Researcher: The target is small ribosomal subunit protein uS11 from Wolbachia pipientis subsp. Culex pipiens.

Target sequence: MKKVKTVGKNTKRFITGIVHIRATFNNTFVNVTDVCGNTLYQTSVGACGFSGSRKSTPYAAGKVADSAAKKVIERFGMKVVSVIIRGPGFGAEAAVKALRNCGLTVTSIADKTAIPHNGCRLRKKRRV

Starting binder: SAREALIARLEARFDRRFARASRALYEKYERLIRAVGPDRYTDEIDALIDQLFDDLQAARNRLEAEMEAELQ

The two are predicted to dock like this:
């Protein structure tokens, strides 16, 4: 049972959320949002004390995802997530497995690596 | 150097080919997961996600082997 001492009612429950996992050469970033995309919690391999070329390893990605999952479960009561992957790194599998191990149910997974939106875009700008 | 330029070209080609294969695999498995439906998403969805990652690794391994063969 969580004990609330001085905190009022600003702890809102978010049963469903979106987990955004981004791997770059130097970092793995995990951002958990509500269904509308508002950030609830975020962390990265750098924030967890990893350094050097190991920041994008599967192990680091798993640890970062584990940390984020535990936090959002504890703080927001999150139970169900969809996962968005950005980047082709090895860390996505480890991260998803960590989410499952913490007790989150993963209902979908999609890759949204750096593809321009088709809505508000202009055609390729090459006019002078 | 000429060898550095070759490696850079092969790595860029690998990135493009893997991005294309990866997108196709994610689209395939997103459709398969949707067909299962949310009421049955325990073991079946987990298995499909595991298959996706296995297929991604196989695609990466194949493209890496092709690049290594061209460097020899």
């Amino acid at each position: 049972m969580k004990k609330v001492k001085t905190v009022g009612k600003n702890t809102k429950r978010f049963i469903t959320g979106i987990v955004h996992i981004r791997a770059t050469f130097n970092n793995t970033f995990v951002n958990v949002t509500d269904v509308c995309g508002n950030t609830l919690y975020q962390t990265s391999v750098g924030a967890c004390g990893f350094s050097g070329s190991r920041k994008s390893t599967p192990y680091a990605a798993g640890k970062v995802a584990d940390s984020a999952a535990k936090k959002v479960i504890e703080r927001f009561g999150m139970k169900v997530v969809s996962v968005i992957i950005r980047g082709p790194g090895f860390g996505a599998e480890a991260a998803v497995k960590a989410l499952r191990n913490c007790g989150l149910t993963v209902t979908s997974i999609a890759d949204k690596t750096a593809i321009p939106h088709n809505g508000c875009r202009l055609r390729k700008k090459r006019r002078v | 150097s000429a060898r550095e330029a070759l490696i850079a070209r092969l790595e860029a080609r690998f990135d493009r080919r893997f991005a294309r294969a990866s997108r196709a695999l994610y689209e395939k498995y997103e459709r398969l997961i949707r067909a299962v439906g949310p009421d049955r998403y325990t073991d079946e969805i987990d298995a499909l996600i595991d298959q996706l990652f296995d297929d991604l690794q196989a695609a990466r391994n194949r493209l890496e082997a092709e690049m290594e063969a061209e460097l020899q």

Modeller: None of these binders has been made or assayed, so all structures and outcomes are predictions.

Researcher: Is the binder candidate with Ile49Asp and Leu52Trp a gain, a loss or neutral for binding?

Modeller: A large predicted loss. In the starting binder, both second-helix residues rest on target Ile109, and Ile49 also meets target Val106. The candidate has no reliable placement, possibly because it puts a charge and a bulky ring against that hydrophobic patch.

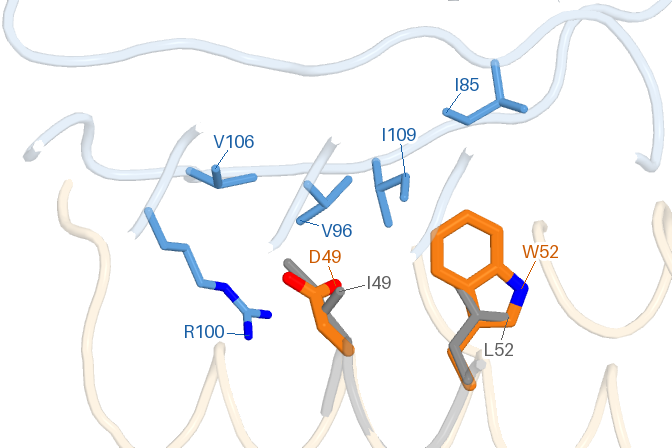
Ile49Asp and Leu52Trp overlaid on the earlier pose near target Val106 and Ile109, with old side chains gray, new ones orange and target residues blue. The close-ups each come from a single predicted structure, whose polar contacts are dashed; the text goes by what most predictions agree on, which may be fewer bonds.

Researcher: Is the binder improved by Tyr26Ala with Glu30Ser?

Modeller: It appears not; predicted binding worsens sharply. Binder Tyr26, on the first helix, covers target strand residues Ile85, Ile109, Ala110 and Asp111, while Glu30 only grazes that surface. Losing the ring may be why no convincing complex forms.

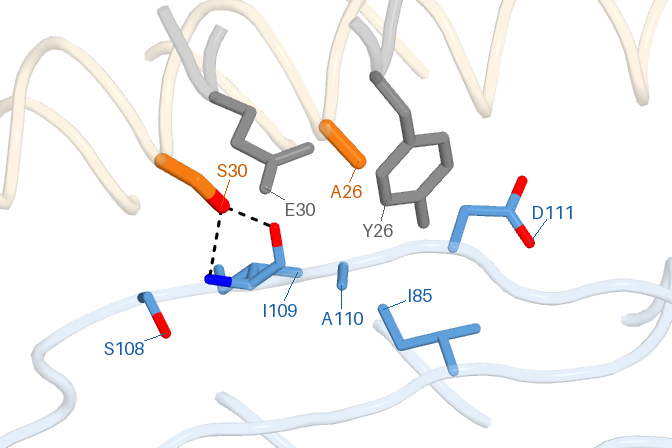
Tyr26Ala and Glu30Ser beside target Ile85, Ile109, Ala110 and Asp111.

Researcher: Are Tyr26Glu, Glu30Gln and Phe53Leu bad news for binding?

Modeller: Yes, very bad in the prediction, which cannot settle on a pose. Binder Phe53 normally lies against target Ala92, Glu93, Val96 and Ile109. Removing it along with Tyr26 probably strips away much of the central packing.

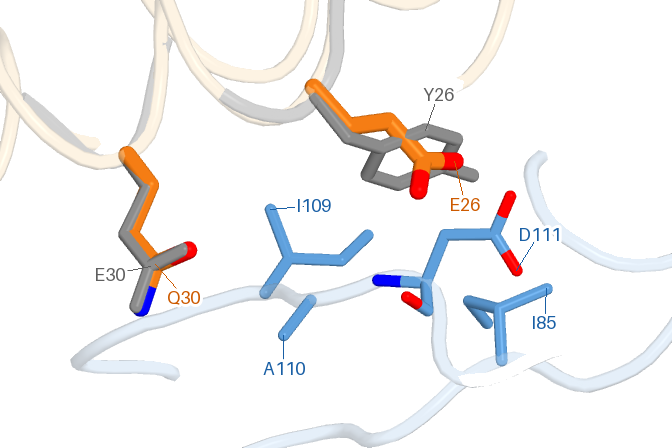
Tyr26Glu and Glu30Gln overlaid on the earlier pose near target Ile85, Ile109 and Asp111.

Researcher: How would you label Phe18Gln, Tyr41Ser and Phe53Tyr?

Modeller: A predicted loss. The binder shifts, and Tyr53 keeps only target Glu93. Binder Tyr26 loses target Ala110, although binder Arg23 gains bonds to target Asp111. The added hydroxyl may fit poorly in a largely nonpolar site, but the two peripheral replacements could contribute.

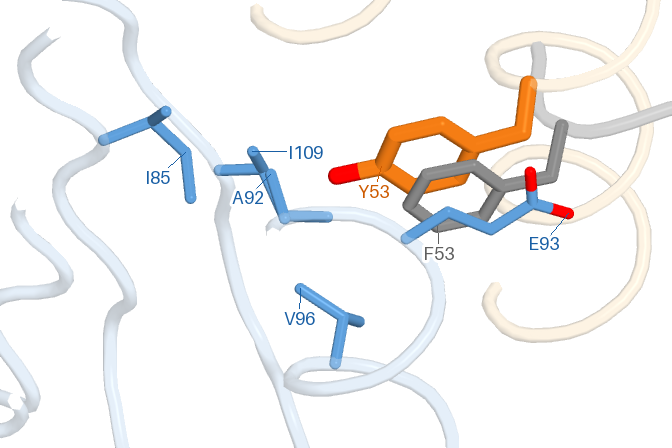
Phe53Tyr beside target Ala92, Glu93, Val96 and Ile109.

Researcher: Do Glu30Trp and Tyr41Ile improve the binder?

Modeller: It appears not; modelled binding is far worse, with no dependable pose. Binder Glu30 only brushes target Ile109 and Ala110, as the binder's loop residue Tyr41 does target Thr105. Such faint contacts don't explain the result.

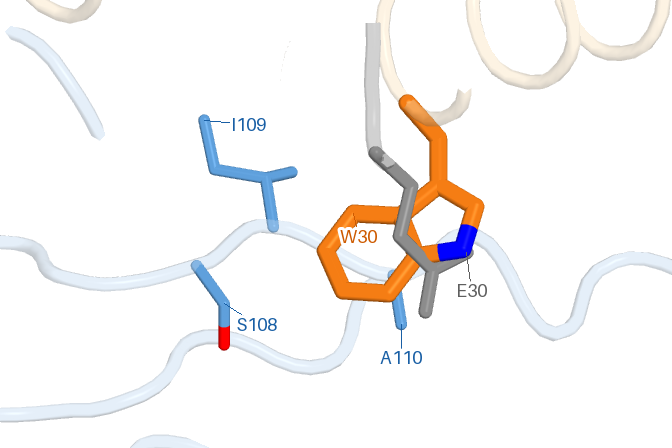
Glu30Trp near target Ser108, Ile109 and Ala110.

Researcher: Is Tyr26Arg with Ile49Asp bad news?

Modeller: Yes, predicted binding falls steeply, and the placement becomes uncertain. Both original side chains press on target Ile109 and its neighbours, and charged substitutes are probably poor partners for that nonpolar surface.

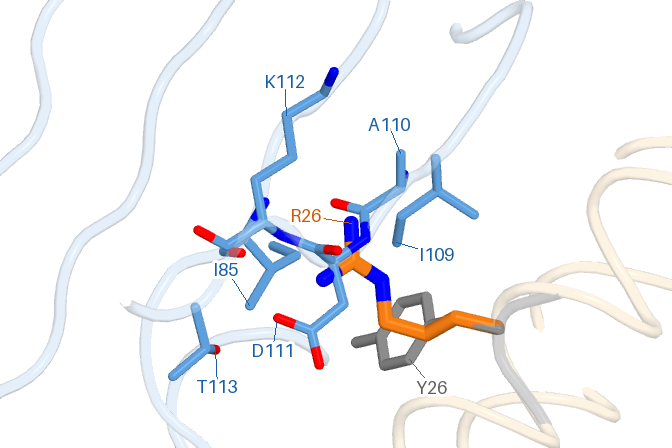
Tyr26Arg overlaid on the earlier pose near target Ile85, Ile109 and Asp111.

Researcher: Gain, loss or neutral for Phe18Leu with Phe53Asp?

Modeller: A large computed loss, without a credible pose. Binder Phe18 has no lasting contact, so suspicion falls on position 53. There a short, negative side chain replaces a ring beside the target's hydrophobic Val96 and negative Glu93.

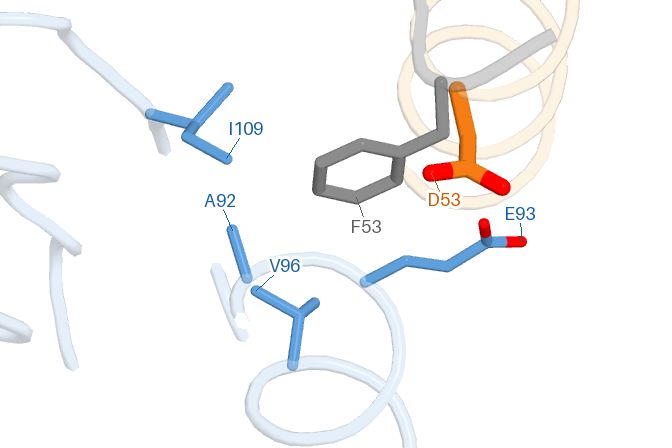
Phe53Asp overlaid on the earlier pose near target Glu93, Val96 and Ile109.

Researcher: Is the binder better with Tyr26Val, Asp46Glu and Gln57Met?

Modeller: It appears not; expected binding drops greatly, and no clear pose emerges. Binder Asp46 only skims target Arg100, and binder Gln57 has no regular partner. The likeliest cause is that valine cannot span the surface tyrosine covers.

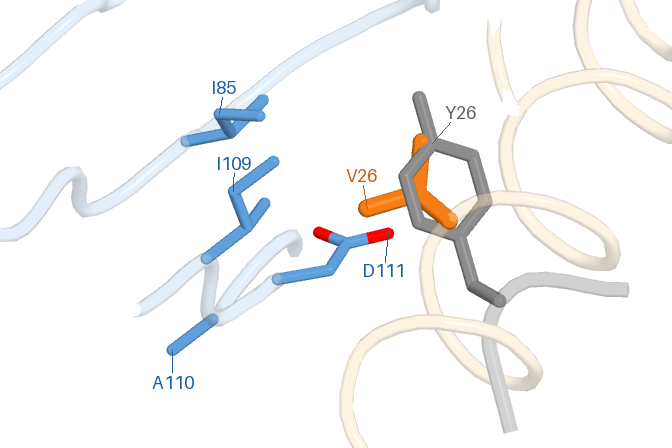
Tyr26Val beside target Ile85, Ile109, Ala110 and Asp111.

Researcher: Are Asp15Asn and Ser22Arg bad news?

Modeller: No, they are good news for predicted binding. Binder Ser22 has no stable contact, whereas Arg22 forms a salt bridge with target Asp111 and a hydrogen bond to the backbone of target Gly87. Arginine's reach and charge plausibly explain the gain, since position 15 stays unengaged, though neither replacement is tried alone. This candidate becomes the incumbent, the design on which further replacements are made.

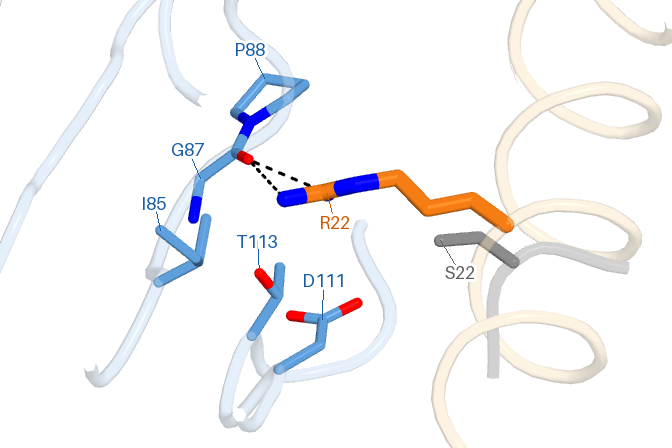
Ser22Arg near target Gly87, Asp111 and Thr113.

Researcher: What label goes on Phe18Tyr with Arg23Ala?

Modeller: Neutral, as predicted against the incumbent, which stays. Binder Tyr18 just reaches target Phe90, while position 23 gives up packing against target Ile115 and merely grazes target Asp111. The effects may be small, or may cancel.

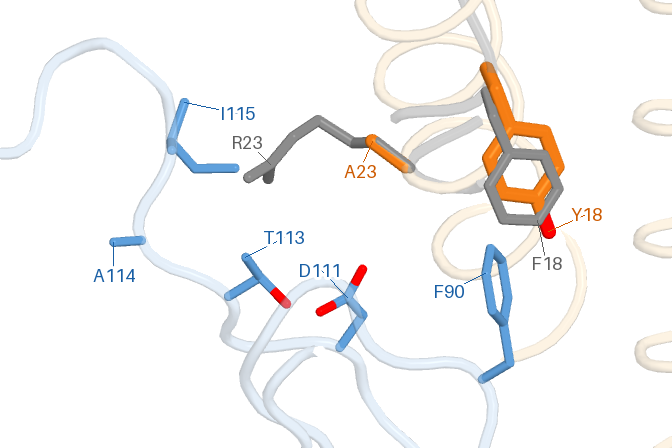
Arg23Ala and Phe18Tyr near target Phe90, Asp111 and Ile115.

Researcher: Do Arg40Trp, Asp46Thr and Leu52Tyr improve on the incumbent?

Modeller: It appears not; computed binding is much worse, with no trustworthy placement. In the incumbent, Asp46 forms a salt bridge with target Arg100, Leu52 rests on target Ile109, and loop residue Arg40 has no steady partner. Threonine may be too short to engage the arginine, or tyrosine may crowd the isoleucine.

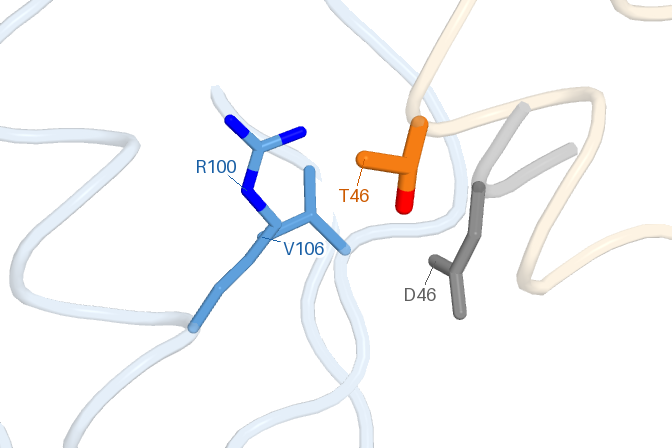
Asp46Thr near target Arg100 and Val106.

Researcher: Is it bad news to combine Phe18Tyr, Leu56Thr and Gln57Arg?

Modeller: No, predicted binding improves. None of the old residues holds a steady contact. Now binder Tyr18 packs against target Phe90 and binder Arg57 pairs with the oppositely charged target Glu93, while Thr56 stays unengaged. Elsewhere, binder Arg22 gains a hydrogen bond to target Thr113, binder Arg23 gains one to target Asp111's backbone, and binder Asp46 settles against target Arg100, though binder Leu52 leaves target Ile109. The credit cannot be divided, and all three replacements enter the incumbent.

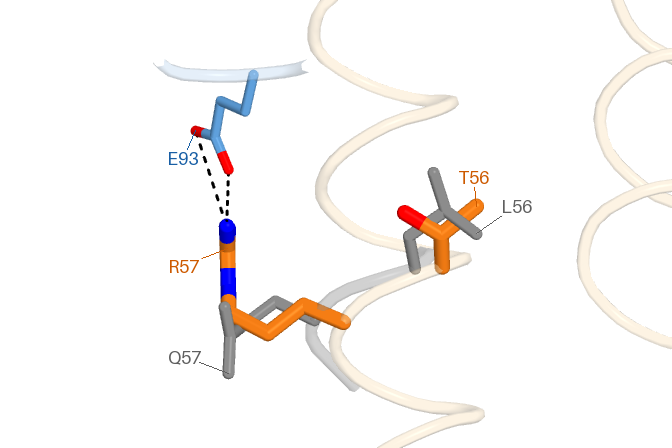
Gln57Arg and Leu56Thr with target Glu93.

Researcher: Gain, loss or neutral for Asn15Leu, Arg22Val and Arg57Lys?

Modeller: A large predicted loss. Binder Lys57 keeps the bridge to target Glu93, and position 15 still brushes target Phe25, which points to position 22. Valine cannot reproduce arginine's bonds to target Gly87, Gly89, Asp111 and Thr113. Binder Arg23 also loses its bond to target Asp111, and binder Ile49 slips off target Ile109.

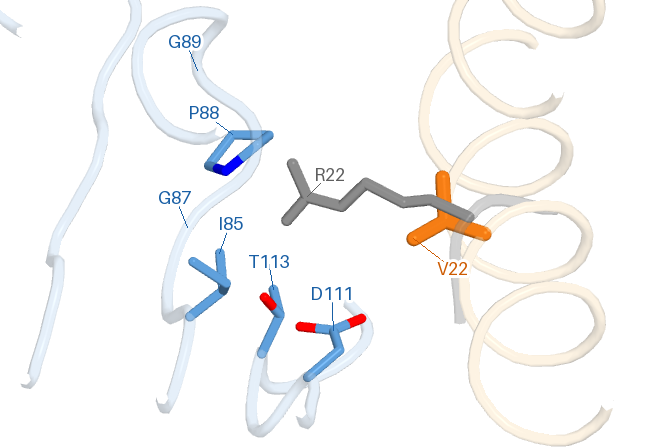
Arg22Val near target Gly87, Gly89, Asp111 and Thr113.

Researcher: Is the incumbent improved by Tyr26Phe with Asp50Tyr?

Modeller: It appears not; modelled binding worsens greatly, leaving the pose unresolved. Position 26 keeps a ring but loses its hydroxyl, and position 50 loses the charge that pairs with target Arg100. Either could matter, so phenylalanine cannot be assumed a safe substitute.

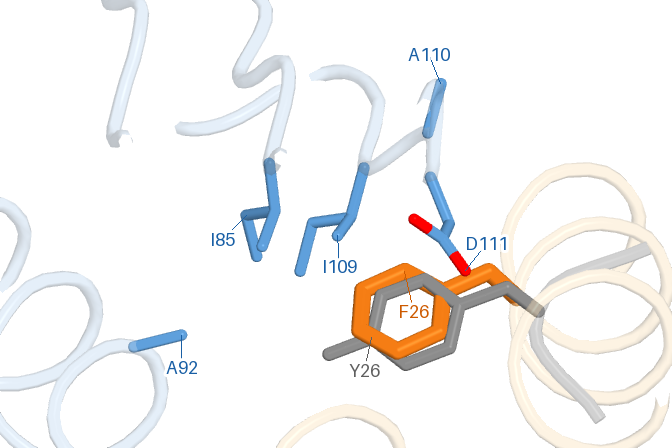
Tyr26Phe beside target Ile109, Ala110 and Asp111.

Researcher: Are Arg40Phe and Asp46Trp bad news?

Modeller: Yes, predicted binding declines. Position 40 remains unengaged. Binder Trp46 lies against target Val96, Arg100 and Val106 but forfeits the salt bridge. Binder Tyr26 and Leu52 gain packing, while binder Arg23, Ile45 and Ile49 lose some. The large ring may disturb the surrounding fit while offering arginine a poorer polar partner.

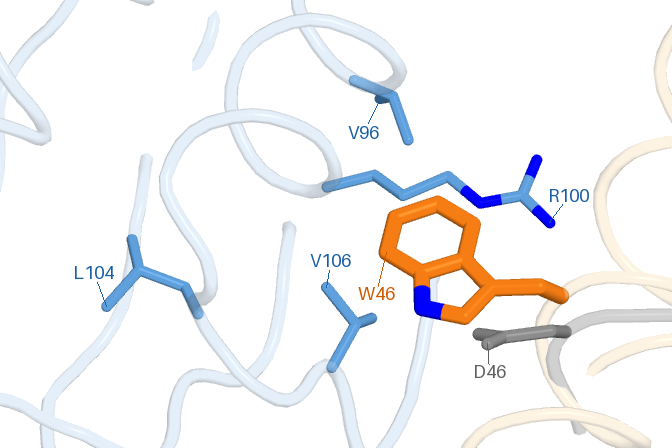
Asp46Trp near target Val96, Arg100 and Val106.

Researcher: How would you label Arg20Pro with Arg22Leu?

Modeller: A computed loss. Binder Leu22 keeps none of arginine's polar network. The pose moves, with binder Pro20 against target Ile115, previously only grazed from that position, and binder Ile7 and Glu11 reaching the target around Phe25. These contacts apparently fail to compensate, and proline may also strain the first helix.

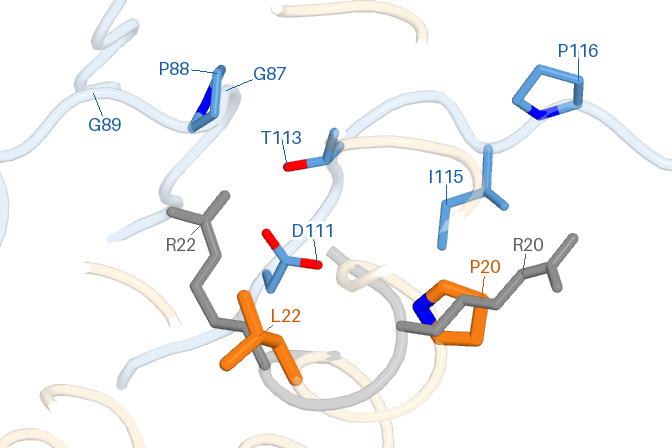
Arg22Leu and Arg20Pro near target Gly87, Asp111 and Ile115.

Researcher: Do Phe14Met and Arg23Val improve the binder?

Modeller: It appears not; predicted binding weakens. In this incumbent, Arg23 bonds to the backbone of target Asp111 and Thr113 and lies along target Lys112 and Ile115, whereas valine scarcely reaches Asp111. Position 14 also loses a light touch on target Phe90. Arg23 does less in the earlier incumbent, which may be why the alanine candidate is tolerated there.

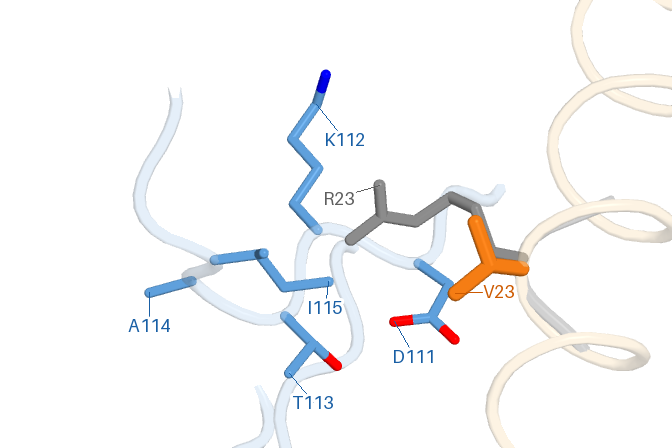
Arg23Val near target Asp111, Lys112, Thr113 and Ile115.

Researcher: Are Phe14Ser, Arg23Val and Phe53Ile bad news?

Modeller: Yes, very bad for expected binding, with no secure pose. Beyond changing positions 14 and 23 again, this candidate removes the ring between the target's helix and its Ile109. The steeper fall suggests that hydrophobicity alone is insufficient at 53, though that replacement is not isolated.

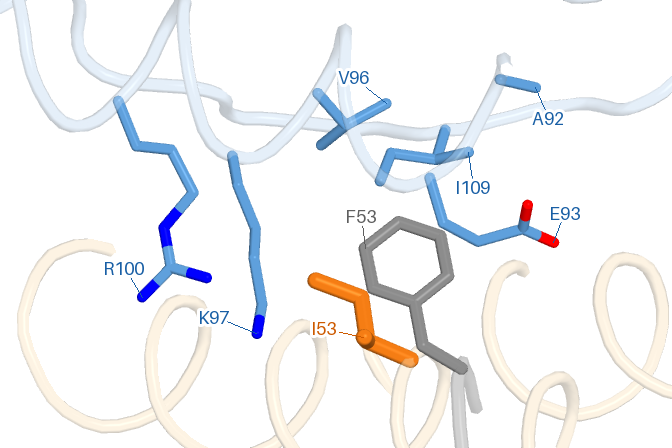
Phe53Ile beside target Ala92, Glu93, Val96 and Ile109.

Researcher: Gain, loss or neutral for Ala19Leu with Asp46Gln?

Modeller: A predicted gain, and both join the incumbent. Binder Leu19 keeps alanine's contact with target Ile115 and extends to target Pro88. Binder Gln46 trades the salt bridge for hydrogen bonds to target Arg100 and the backbone of target Val106, so a charge seems unnecessary here. Binder Asn15 also settles on target Phe25, and binder Arg22 and Tyr26 on target Ile85. Either replacement, or both, may be responsible.

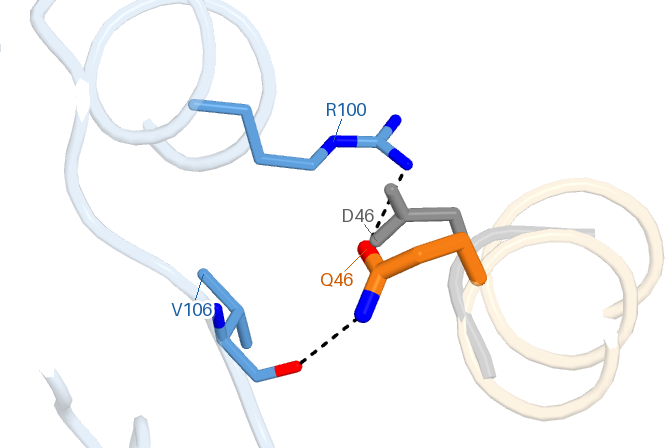
Asp46Gln near target Arg100 and Val106.

Researcher: Which design is best overall?

Modeller: This incumbent, predicted to bind far better than the start, with a confidently modelled interface. It carries Asp15Asn, Phe18Tyr, Ala19Leu, Ser22Arg, Asp46Gln, Leu56Thr and Gln57Arg.

Final binder: SAREALIARLEARFNRRYLRARRALYEKYERLIRAVGPDRYTDEIQALIDQLFDDTRAARNRLEAEMEAELQ

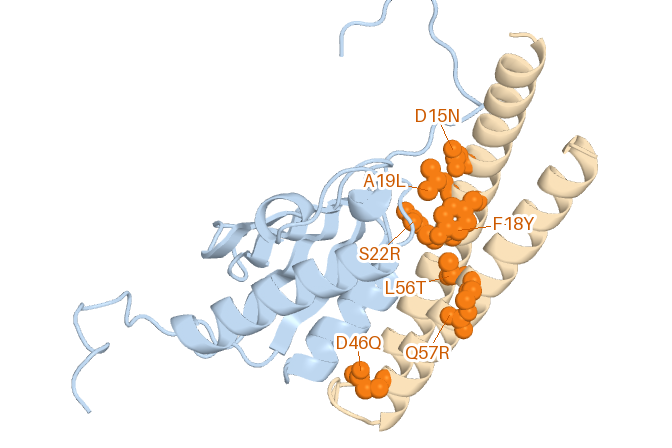
The whole final complex, with the target pale blue, the binder pale orange and side chains that differ from the start as orange spheres.

Researcher: What does this target want from a binder?

Modeller: The predictions favor a packed centre of binder Tyr26, Ile49 and Phe53, covering target Ile85, Val96, Val106 and Ile109. Around it, they favor long polar side chains that reach the target's charges and exposed backbone: arginines at 22 and 23 for the region around target Asp111, a positive residue at 57 for target Glu93, and glutamine at 46 with aspartate at 50 for target Arg100. On the target's loops, they favor binder Tyr18 joining binder Phe14 and Arg60 against Phe90, and binder Leu19 against target Pro88 and Ile115.

They disfavor shrinking or charging the central residues, aliphatic side chains at 22, valine at 23 and tryptophan at 46. Even candidates with conservative ring swaps at 26 or 53 fare worse. Because every candidate combines replacements, each preference for a single position remains an inference.